# Designing a minibinder against the glycine cleavage system H protein

The site considered here, on a bacterial glycine cleavage system H protein, posed a problem of mixed chemistry. Acidic and basic side chains lay among aromatic rings and exposed backbone groups, so a binder had to cover greasy surface while giving any polar atoms it buried a partner to replace water.

Target sequence: MEYEGYVFPDDLKYEKNHFWAKMEGDLVVTGATEFISKQAGEITFVDLPEEGDDASQGKPYGSIESGKWVGRIYAVVSGEIVEVNSLLEDEPEKMNESPYGEAWICKIRPSNLEEEMKALMDPNDAFKDFIKEEIRKIEEQKK

Starting binder, 84 residues: GSEIRELALFLAEHEERIDNYEDAEEIVREFFRERGREVRNPRKYVSRALMFLMEDEDVWFWLFLDEGEIIEYMKEKLREFLRQ

Computed backbone of the complex, before any changes:
């Protein structure tokens, strides 16, 4: 799906802080959408979550920085972090180049999968309304 | 935790030295050297200190014009932290 110049793959689910979720076997893979990378410009630093730590849905557990943007990384589901993508420590700009592919952030073994995945947004008309409002907020912030 | 709070205080005591990320990174290195440690990625700790100082502020994101504004924002938060 494409809306307002942003691509949101149809097979992903999204949460309000602009992170995506995808099932990979019994794990949830997560990363930042291109809404983040297009707003941030060239991403220069990522503080990744740690393997073995617990994630809690909607809670921050890392950060992303560029020359003009500072933001937190938010957990899409609760669970144990079982794998992190260390590529992002050396090549954070992969988040600009391949946000839905090479620049995945981590993989989570979910502790409350069925309920928490239902709470995520599908890329439908309501999601477009959400993105429209997010764009409005950013334009207001720039004034 | 408490180490990041101590680091934030140390940075705040030296905020006048900070004009860019490299300046903040050097202060981070000093903090850890006083504790018998060498750090390979001080930039990580600058980021963690900033996230600690931003604690309960708007959790979405911060847009700046450039890196200089990010640095000035961090210095303002460091000054506020000392005044608590």
């Amino acid at each position: 799906m494409e809306y307002e110049g942003y691509v949101f793959p149809d097979d992903l689910k999204y949460e309000k802080n602009h992170f995506w979720a995808k099932m990979e076997g019994d794990l949830v893979v997560t990363g930042a959408t291109e809404f983040i990378s297009k707003q941030a410009g060239e991403i220069t630093f990522v503080d990744l979550p740690e393997e073995g730590d617990d994630a809690s849905q909607g809670k921050p557990y890392g950060s992303i920085e560029s020359g003009k943007w500072v933001g937190r990384i938010y957990a899409v589901v609760s669970g144990e972090i079982v794998e992190v993508n260390s590529l992002l420590e050396d090549e954070p700009e992969k988040m600009n180049e391949s946000p839905y592919g090479e620049a995945w952030i981590c993989k989570i073994r979910p502790s409350n999968l069925e309920e928490e995945m239902k709470a995520l947004m599908d890329p439908n008309d309501a999601f477009k309304d959400f993105i429209k409002e997010e764009i409005r907020k950013i334009e207001e912030q720039k004034k | 935790g408490s180490e990041i709070r101590e680091l934030a205080l140390f940075l705040a005591e030296h905020e006048e030295r900070i004009d860019n990320y490299e300046d903040a990174e050097e202060i981070v290195r000093e903090f850890f050297r006083e504790r018998g440690r060498e750090v390979r990625n001080p930039r990580k700790y600058v980021s963690r200190a900033l996230m600690f100082l931003m604690e309960d502020e708007d959790v979405w994101f911060w847009l700046f014009l450039d890196e200089g504004e990010i640095i000035e924002y961090m210095k303002e938060k460091l000054r506020e932290f000392l005044r608590q």

All structures were computed, and each change in binding reflects how a structure prediction model rated that variant's interface, with nothing measured.

In the starting design, the binder's helix 3 lay against the target's strands. Its R43, K44 and R48 formed salt bridges with the target's E65, E50 and D47, while its S47 and M51 met the target's S63. The following binder loop hydrogen-bonded, backbone to backbone, with the target's K68 and V70, and helices 2 and 4 added contacts at the margins. Each candidate carried one substitution in the incumbent, the best binder up to that point, and was compared with it.

## The binder's loop and helix 3

V59L left predicted affinity essentially unchanged and was not kept. The valine, in the binder's loop, had only grazed the target's R72, and the longer leucine found no lasting partner. The binder's L50 and F61 gained packing against the target's V70 and H18, respectively, without evident benefit.

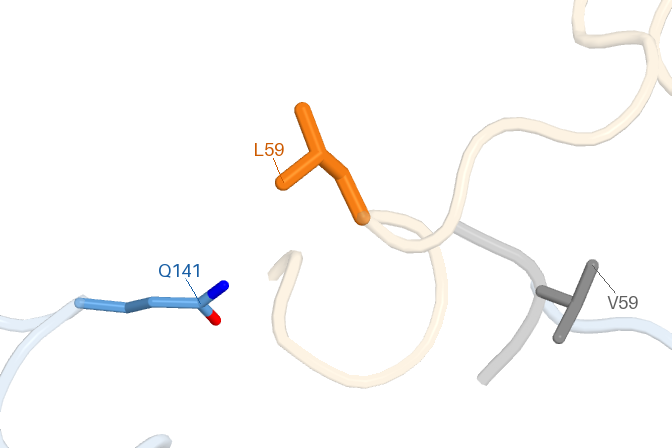
V59L near the target's Q141, with the old binder superposed on the new pose; in the close-ups the old side chain is gray, the new one orange and target residues blue. Here and below, any dashes link polar atoms that lie close in one sampled model; the description keeps to bonds found in a majority of the models.

R43N underperformed badly in silico. From helix 3, the arginine had lain against the target's F45 and formed a salt bridge with its E65. Short, neutral asparagine offered neither that reach nor that charge, which may be why no reliable complex was predicted.

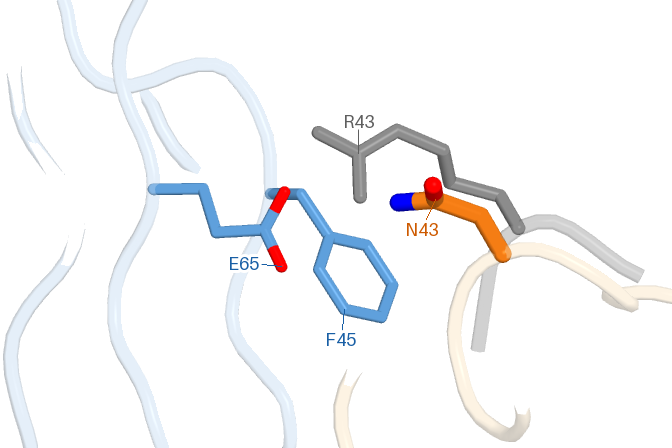
R43N with the target's F45 and E65.

With F61H, predicted affinity stayed about level, and the incumbent remained. The loop phenylalanine had packed against the target's W69 and I138, whereas the more polar histidine made a backbone hydrogen bond to its Q141. The binder's L50 and I70 picked up contacts with the target's V70 and W69, perhaps offsetting the lost packing.

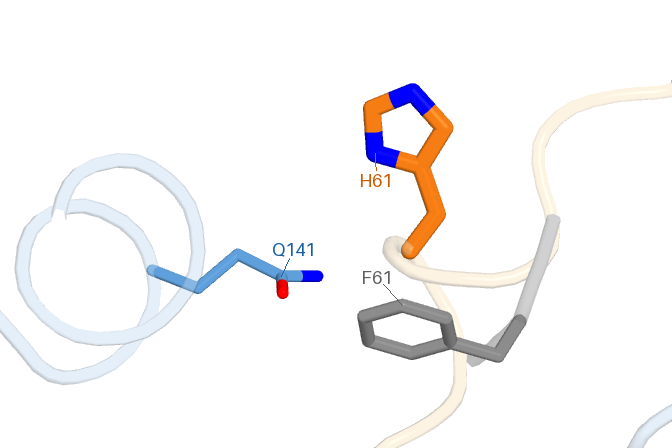
F61H and the target's Q141, with the old binder superposed on the new pose.

V59M outperformed the incumbent in silico and replaced it. Where valine had scarcely reached the target, methionine packed against the target's N17, H18 and W69 and made a backbone hydrogen bond to W69. Its long, unbranched chain probably entered a space that neither valine nor leucine could use. The surrounding interface shifted too: the binder's L50 and M54 settled onto the target's V70, and M54 also onto R72, while the binder's W60 and F61 left the target's I36 and W69, respectively.

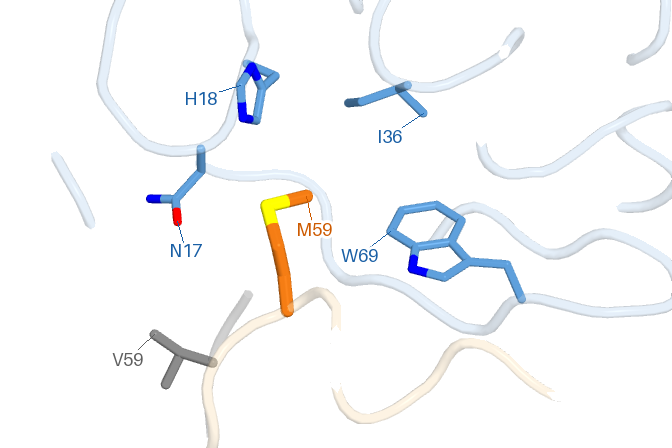
V59M with the target's N17, H18, I36 and W69, the old binder superposed on the new pose.

W60K was expected to hurt binding. In the new incumbent, this loop tryptophan packed against the target's H18, F35, Q39 and I138 and hydrogen-bonded to its E134. Lysine merely brushed the target's Q141. The binder's M59 also slipped off the target's N17 and H18, and its D58 lost a salt bridge to the target's K137, suggesting that the broad indole ring positioned its neighbors.

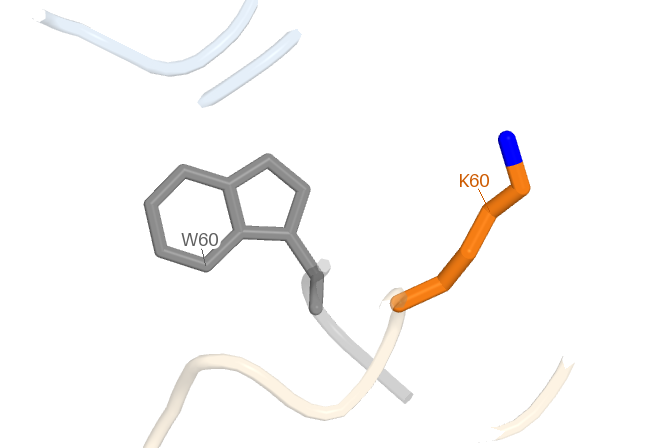
W60K, with the old binder superposed on the new pose and no target residue near enough to be drawn.

Predicted affinity was higher with F61K, which joined V59M in the incumbent. By this stage the phenylalanine made only glancing contact with the target's Q141, and lysine did the same, so the contacts did not explain the gain. A charged side chain may simply have suited a position left facing solvent.

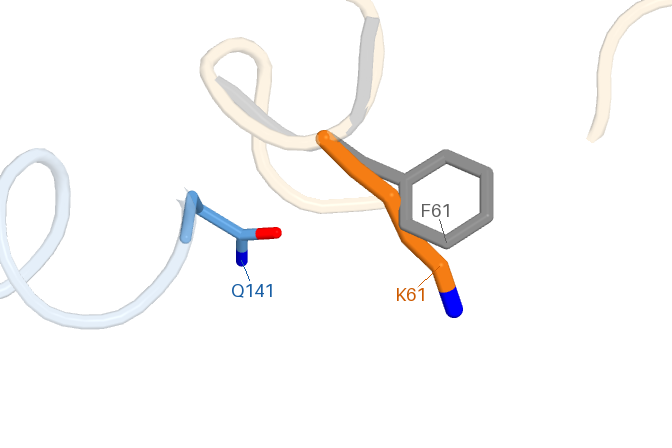
F61K beside the target's Q141.

## Around the target's V70 and D47

I70N lowered predicted affinity sharply. The isoleucine, on the binder's helix 4, had packed against the target's K68 and V70; with asparagine, the binder could not be placed with confidence. A polar amide was probably a poor cover for the valine and the aliphatic stem of the lysine.

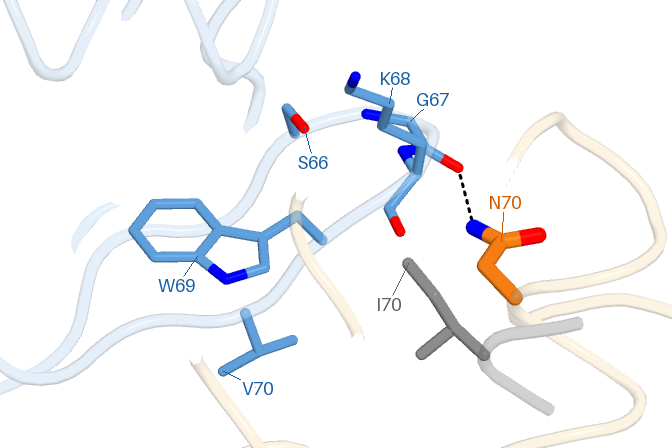
I70N with the target's S66, G67, K68, W69 and V70.

W62K underperformed in silico. The loop tryptophan had been hydrogen-bonded to the target's V70 through the backbones of both residues. Lysine lost that bond and only skimmed the target's K68, W69 and Q141, while the binder's W60 lost its bond to the target's E134. Since lysine has the same backbone groups, the side chain presumably mattered by shaping the loop.

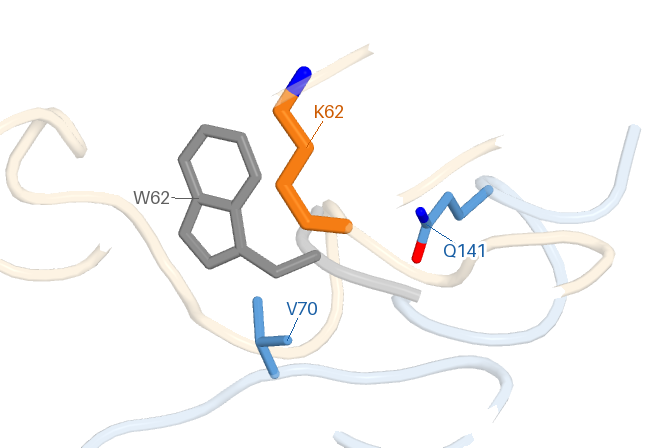
W62K with the target's V70 and Q141.

R48H was expected to hurt considerably. This helix 3 arginine had packed against the target's D47 and formed salt bridges with both D47 and E50. Histidine, shorter and mostly uncharged at neutral pH, was unlikely to span that acidic pair, and the candidate yielded no dependable pose.

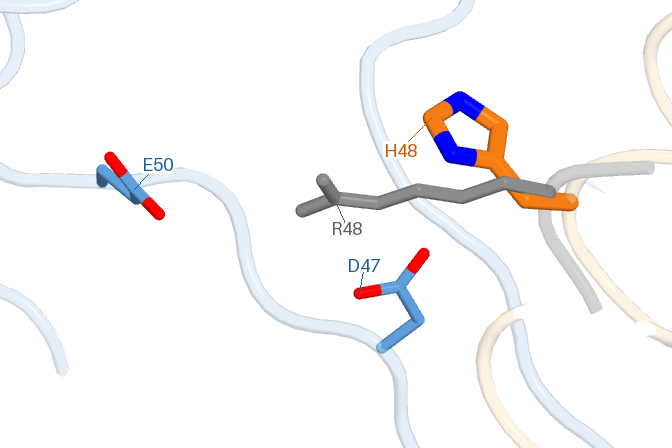
R48H with the target's D47 and E50.

Predicted affinity fell steeply with K44R. The helix 3 lysine, which had bridged to the target's E50 in the starting design, now simply rested against its D47. Arginine formed salt bridges with both acids and hydrogen-bonded to the backbone of the target's L48. These apparently favorable contacts left the decline unexplained.

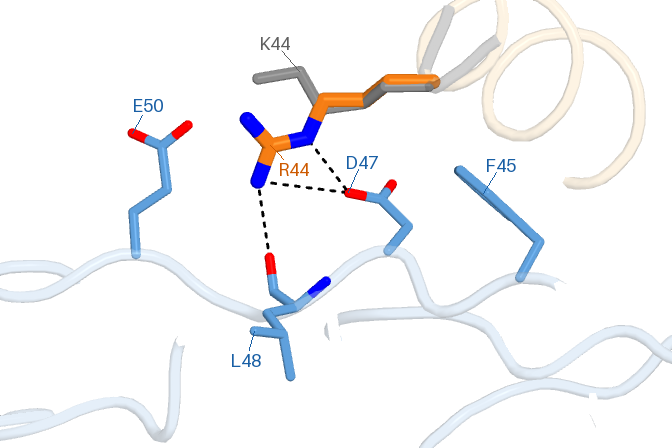
K44R with the target's F45, D47, L48 and E50.

## The backbone pairing and its flanks

F64Y underperformed the incumbent by a wide margin in silico. Like phenylalanine, the tyrosine at this loop position packed against the target's K68 and bonded to its backbone, and it additionally reached the target's I138 and K142. However, the binder's K44, M54 and D58 lost contacts with the target's D47, V70 and K137, respectively. Accommodating the hydroxyl may have displaced the binder enough to loosen distant parts of the interface.

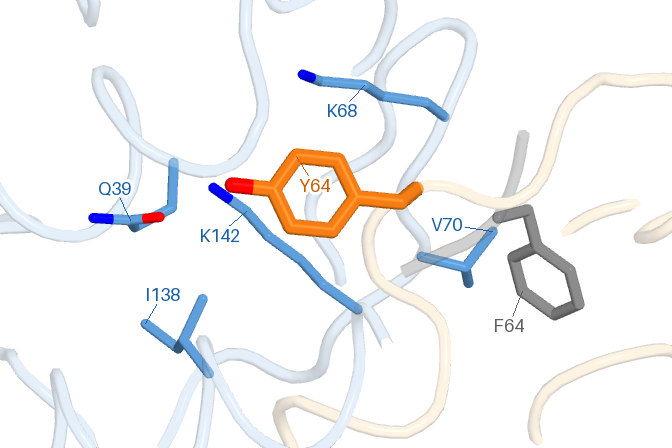
F64Y with the target's Q39, K68, V70, I138 and K142.

W62V gave much lower predicted affinity. The tryptophan's backbone bond to the target's V70 gave way to a complex too uncertain to interpret. Valine kept the position hydrophobic, but may have been too small to support the loop.

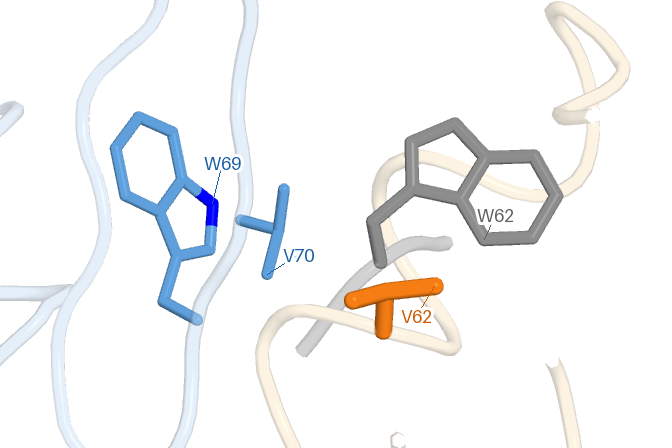
W62V with the target's W69 and V70.

M51E was expected to do substantial harm to binding. The methionine, on helix 3, had packed against the target's S63 and R72 and made a backbone hydrogen bond to R72. Although glutamate might in principle have paired with that arginine, no credible pose emerged. Burying a carboxylate near the target's acidic strand surface was probably too costly.

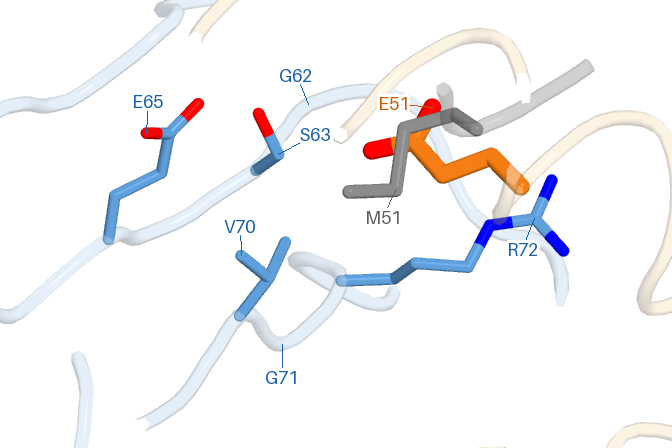
M51E with the target's G62, S63, E65, V70, G71 and R72.

W62I also underperformed severely in silico. As with valine, there was no trustworthy pose in which to look for the backbone bond to the target's V70. The extra carbon did not help, which suggested that a branched aliphatic group was a poor substitute for a flat ring here.

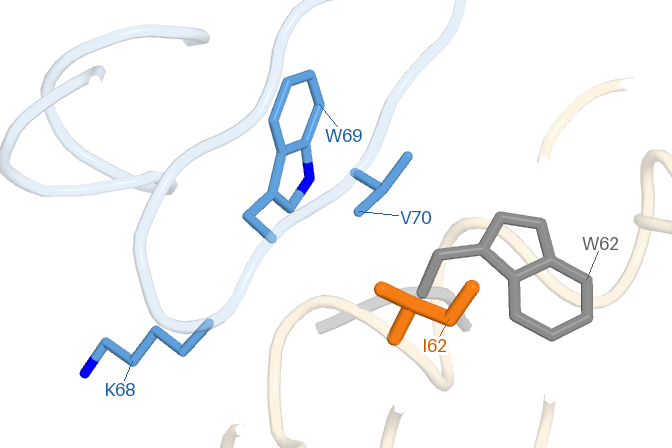
W62I with the target's K68, W69 and V70.

## Near the target's F45

For K44L, predicted affinity was far lower. Leucine kept the lysine's packing against the target's D47 and added its F45, but the binder's R48 lost its salt bridge to the target's E50, and its M59 left the target's H18. Charge alone could not account for this position, since arginine had also fared poorly; lysine's combination of positive charge and a slender chain may have been what fitted.

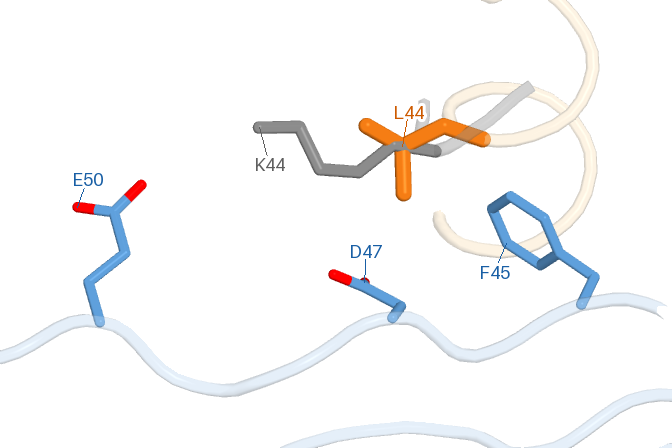
K44L with the target's F45, D47 and E50.

N41L was expected to hurt markedly. The asparagine, in the loop before helix 3, had been at the fringe of the target's F45, and leucine was equally marginal to its E89. Elsewhere, the binder's Y21 bonded to the target's E65 and its K44 moved from the target's D47 to E50, while its M54 and D58 lost the target's V70 and K137. Asparagine often stabilizes the start of a helix, so the effect may have arisen within the binder.

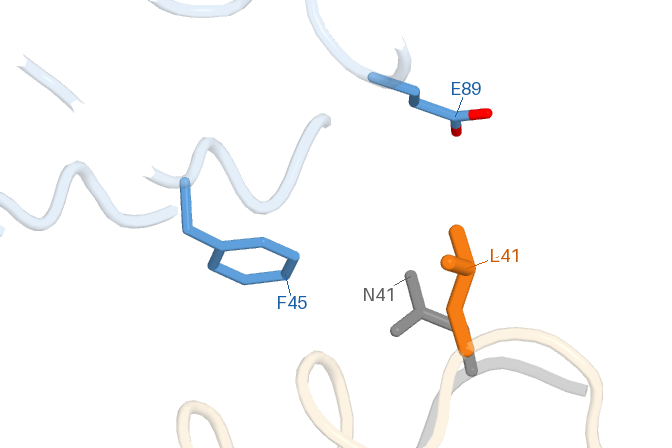
N41L with the target's F45 and E89.

## The loop's aromatic positions

W62F outperformed the incumbent in silico and was carried forward with V59M+F61K. Phenylalanine preserved the backbone bond to the target's V70. The binder's Y21 regained its hydrogen bond to the target's E65, while its M54 lost a backbone bond to the target's R72. Alongside the lysine, valine and isoleucine results, this suggested that an aromatic ring supported the pairing, although the contacts did not show why the smaller ring was preferred.

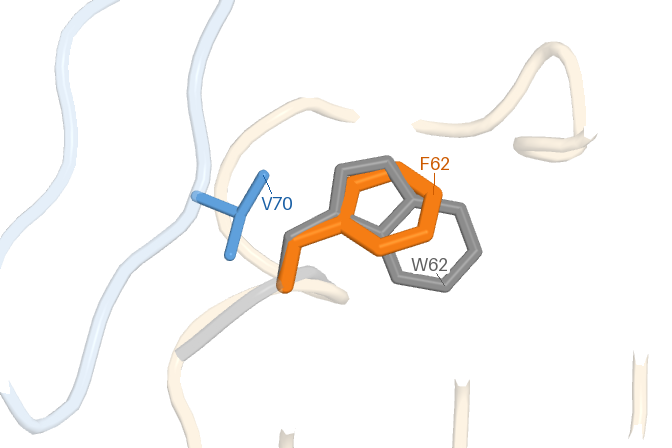
W62F with the target's V70.

W60K, applied to this updated incumbent, lowered predicted affinity greatly. The tryptophan had packed against the target's H18, F35, Q39, W69 and I138 and hydrogen-bonded to its E134; lysine again retained only a slight touch on the target's Q141. The binder's D58 lost the target's K137 and its M59 lost the target's N17. New packing by the binder's M51, M59 and F62 apparently could not make up for the missing indole.

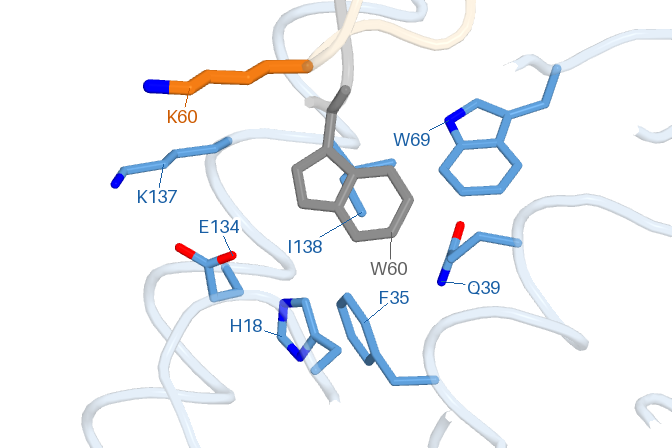
W60K with the target's H18, F35, Q39, W69, E134, K137 and I138.

## The assembled interface

The best design overall carried V59M+F61K+W62F. It far outperformed the starting binder in silico, and its interface was predicted with confidence.

Final binder: GSEIRELALFLAEHEERIDNYEDAEEIVREFFRERGREVRNPRKYVSRALMFLMEDEDMWKFLFLDEGEIIEYMKEKLREFLRQ

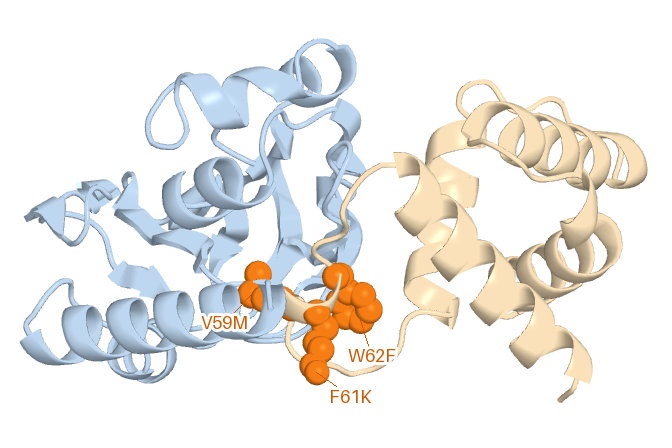
The final complex, with the target in pale blue, the binder in pale orange and the side chains that differ from the start as orange spheres.

In the binder's loop, the predictions favored methionine at 59, reaching the target's N17, H18 and W69, and tryptophan at 60, lying among the target's H18, F35, Q39 and I138 and bonding to its E134. They favored lysine over phenylalanine at the peripheral position 61, and phenylalanine at 62 and 64, where the backbone paired with the target's V70 and K68.

On helix 3, they favored arginine at 43 for the target's F45 and E65, arginine at 48 for its D47 and E50, lysine specifically at 44, and methionine at 51 against its S63 and R72. Asparagine was preferred at binder position 41, and isoleucine at 70 to cover the target's K68 and V70.

The predictions argued against shortening and neutralizing the arginines, putting charged or polar groups at the packed binder positions 51, 60 and 70, and replacing the ring at 62 with a nonaromatic side chain. They also disfavored K44R and F64Y, seemingly conservative substitutions whose added local contacts came with much lower predicted affinity.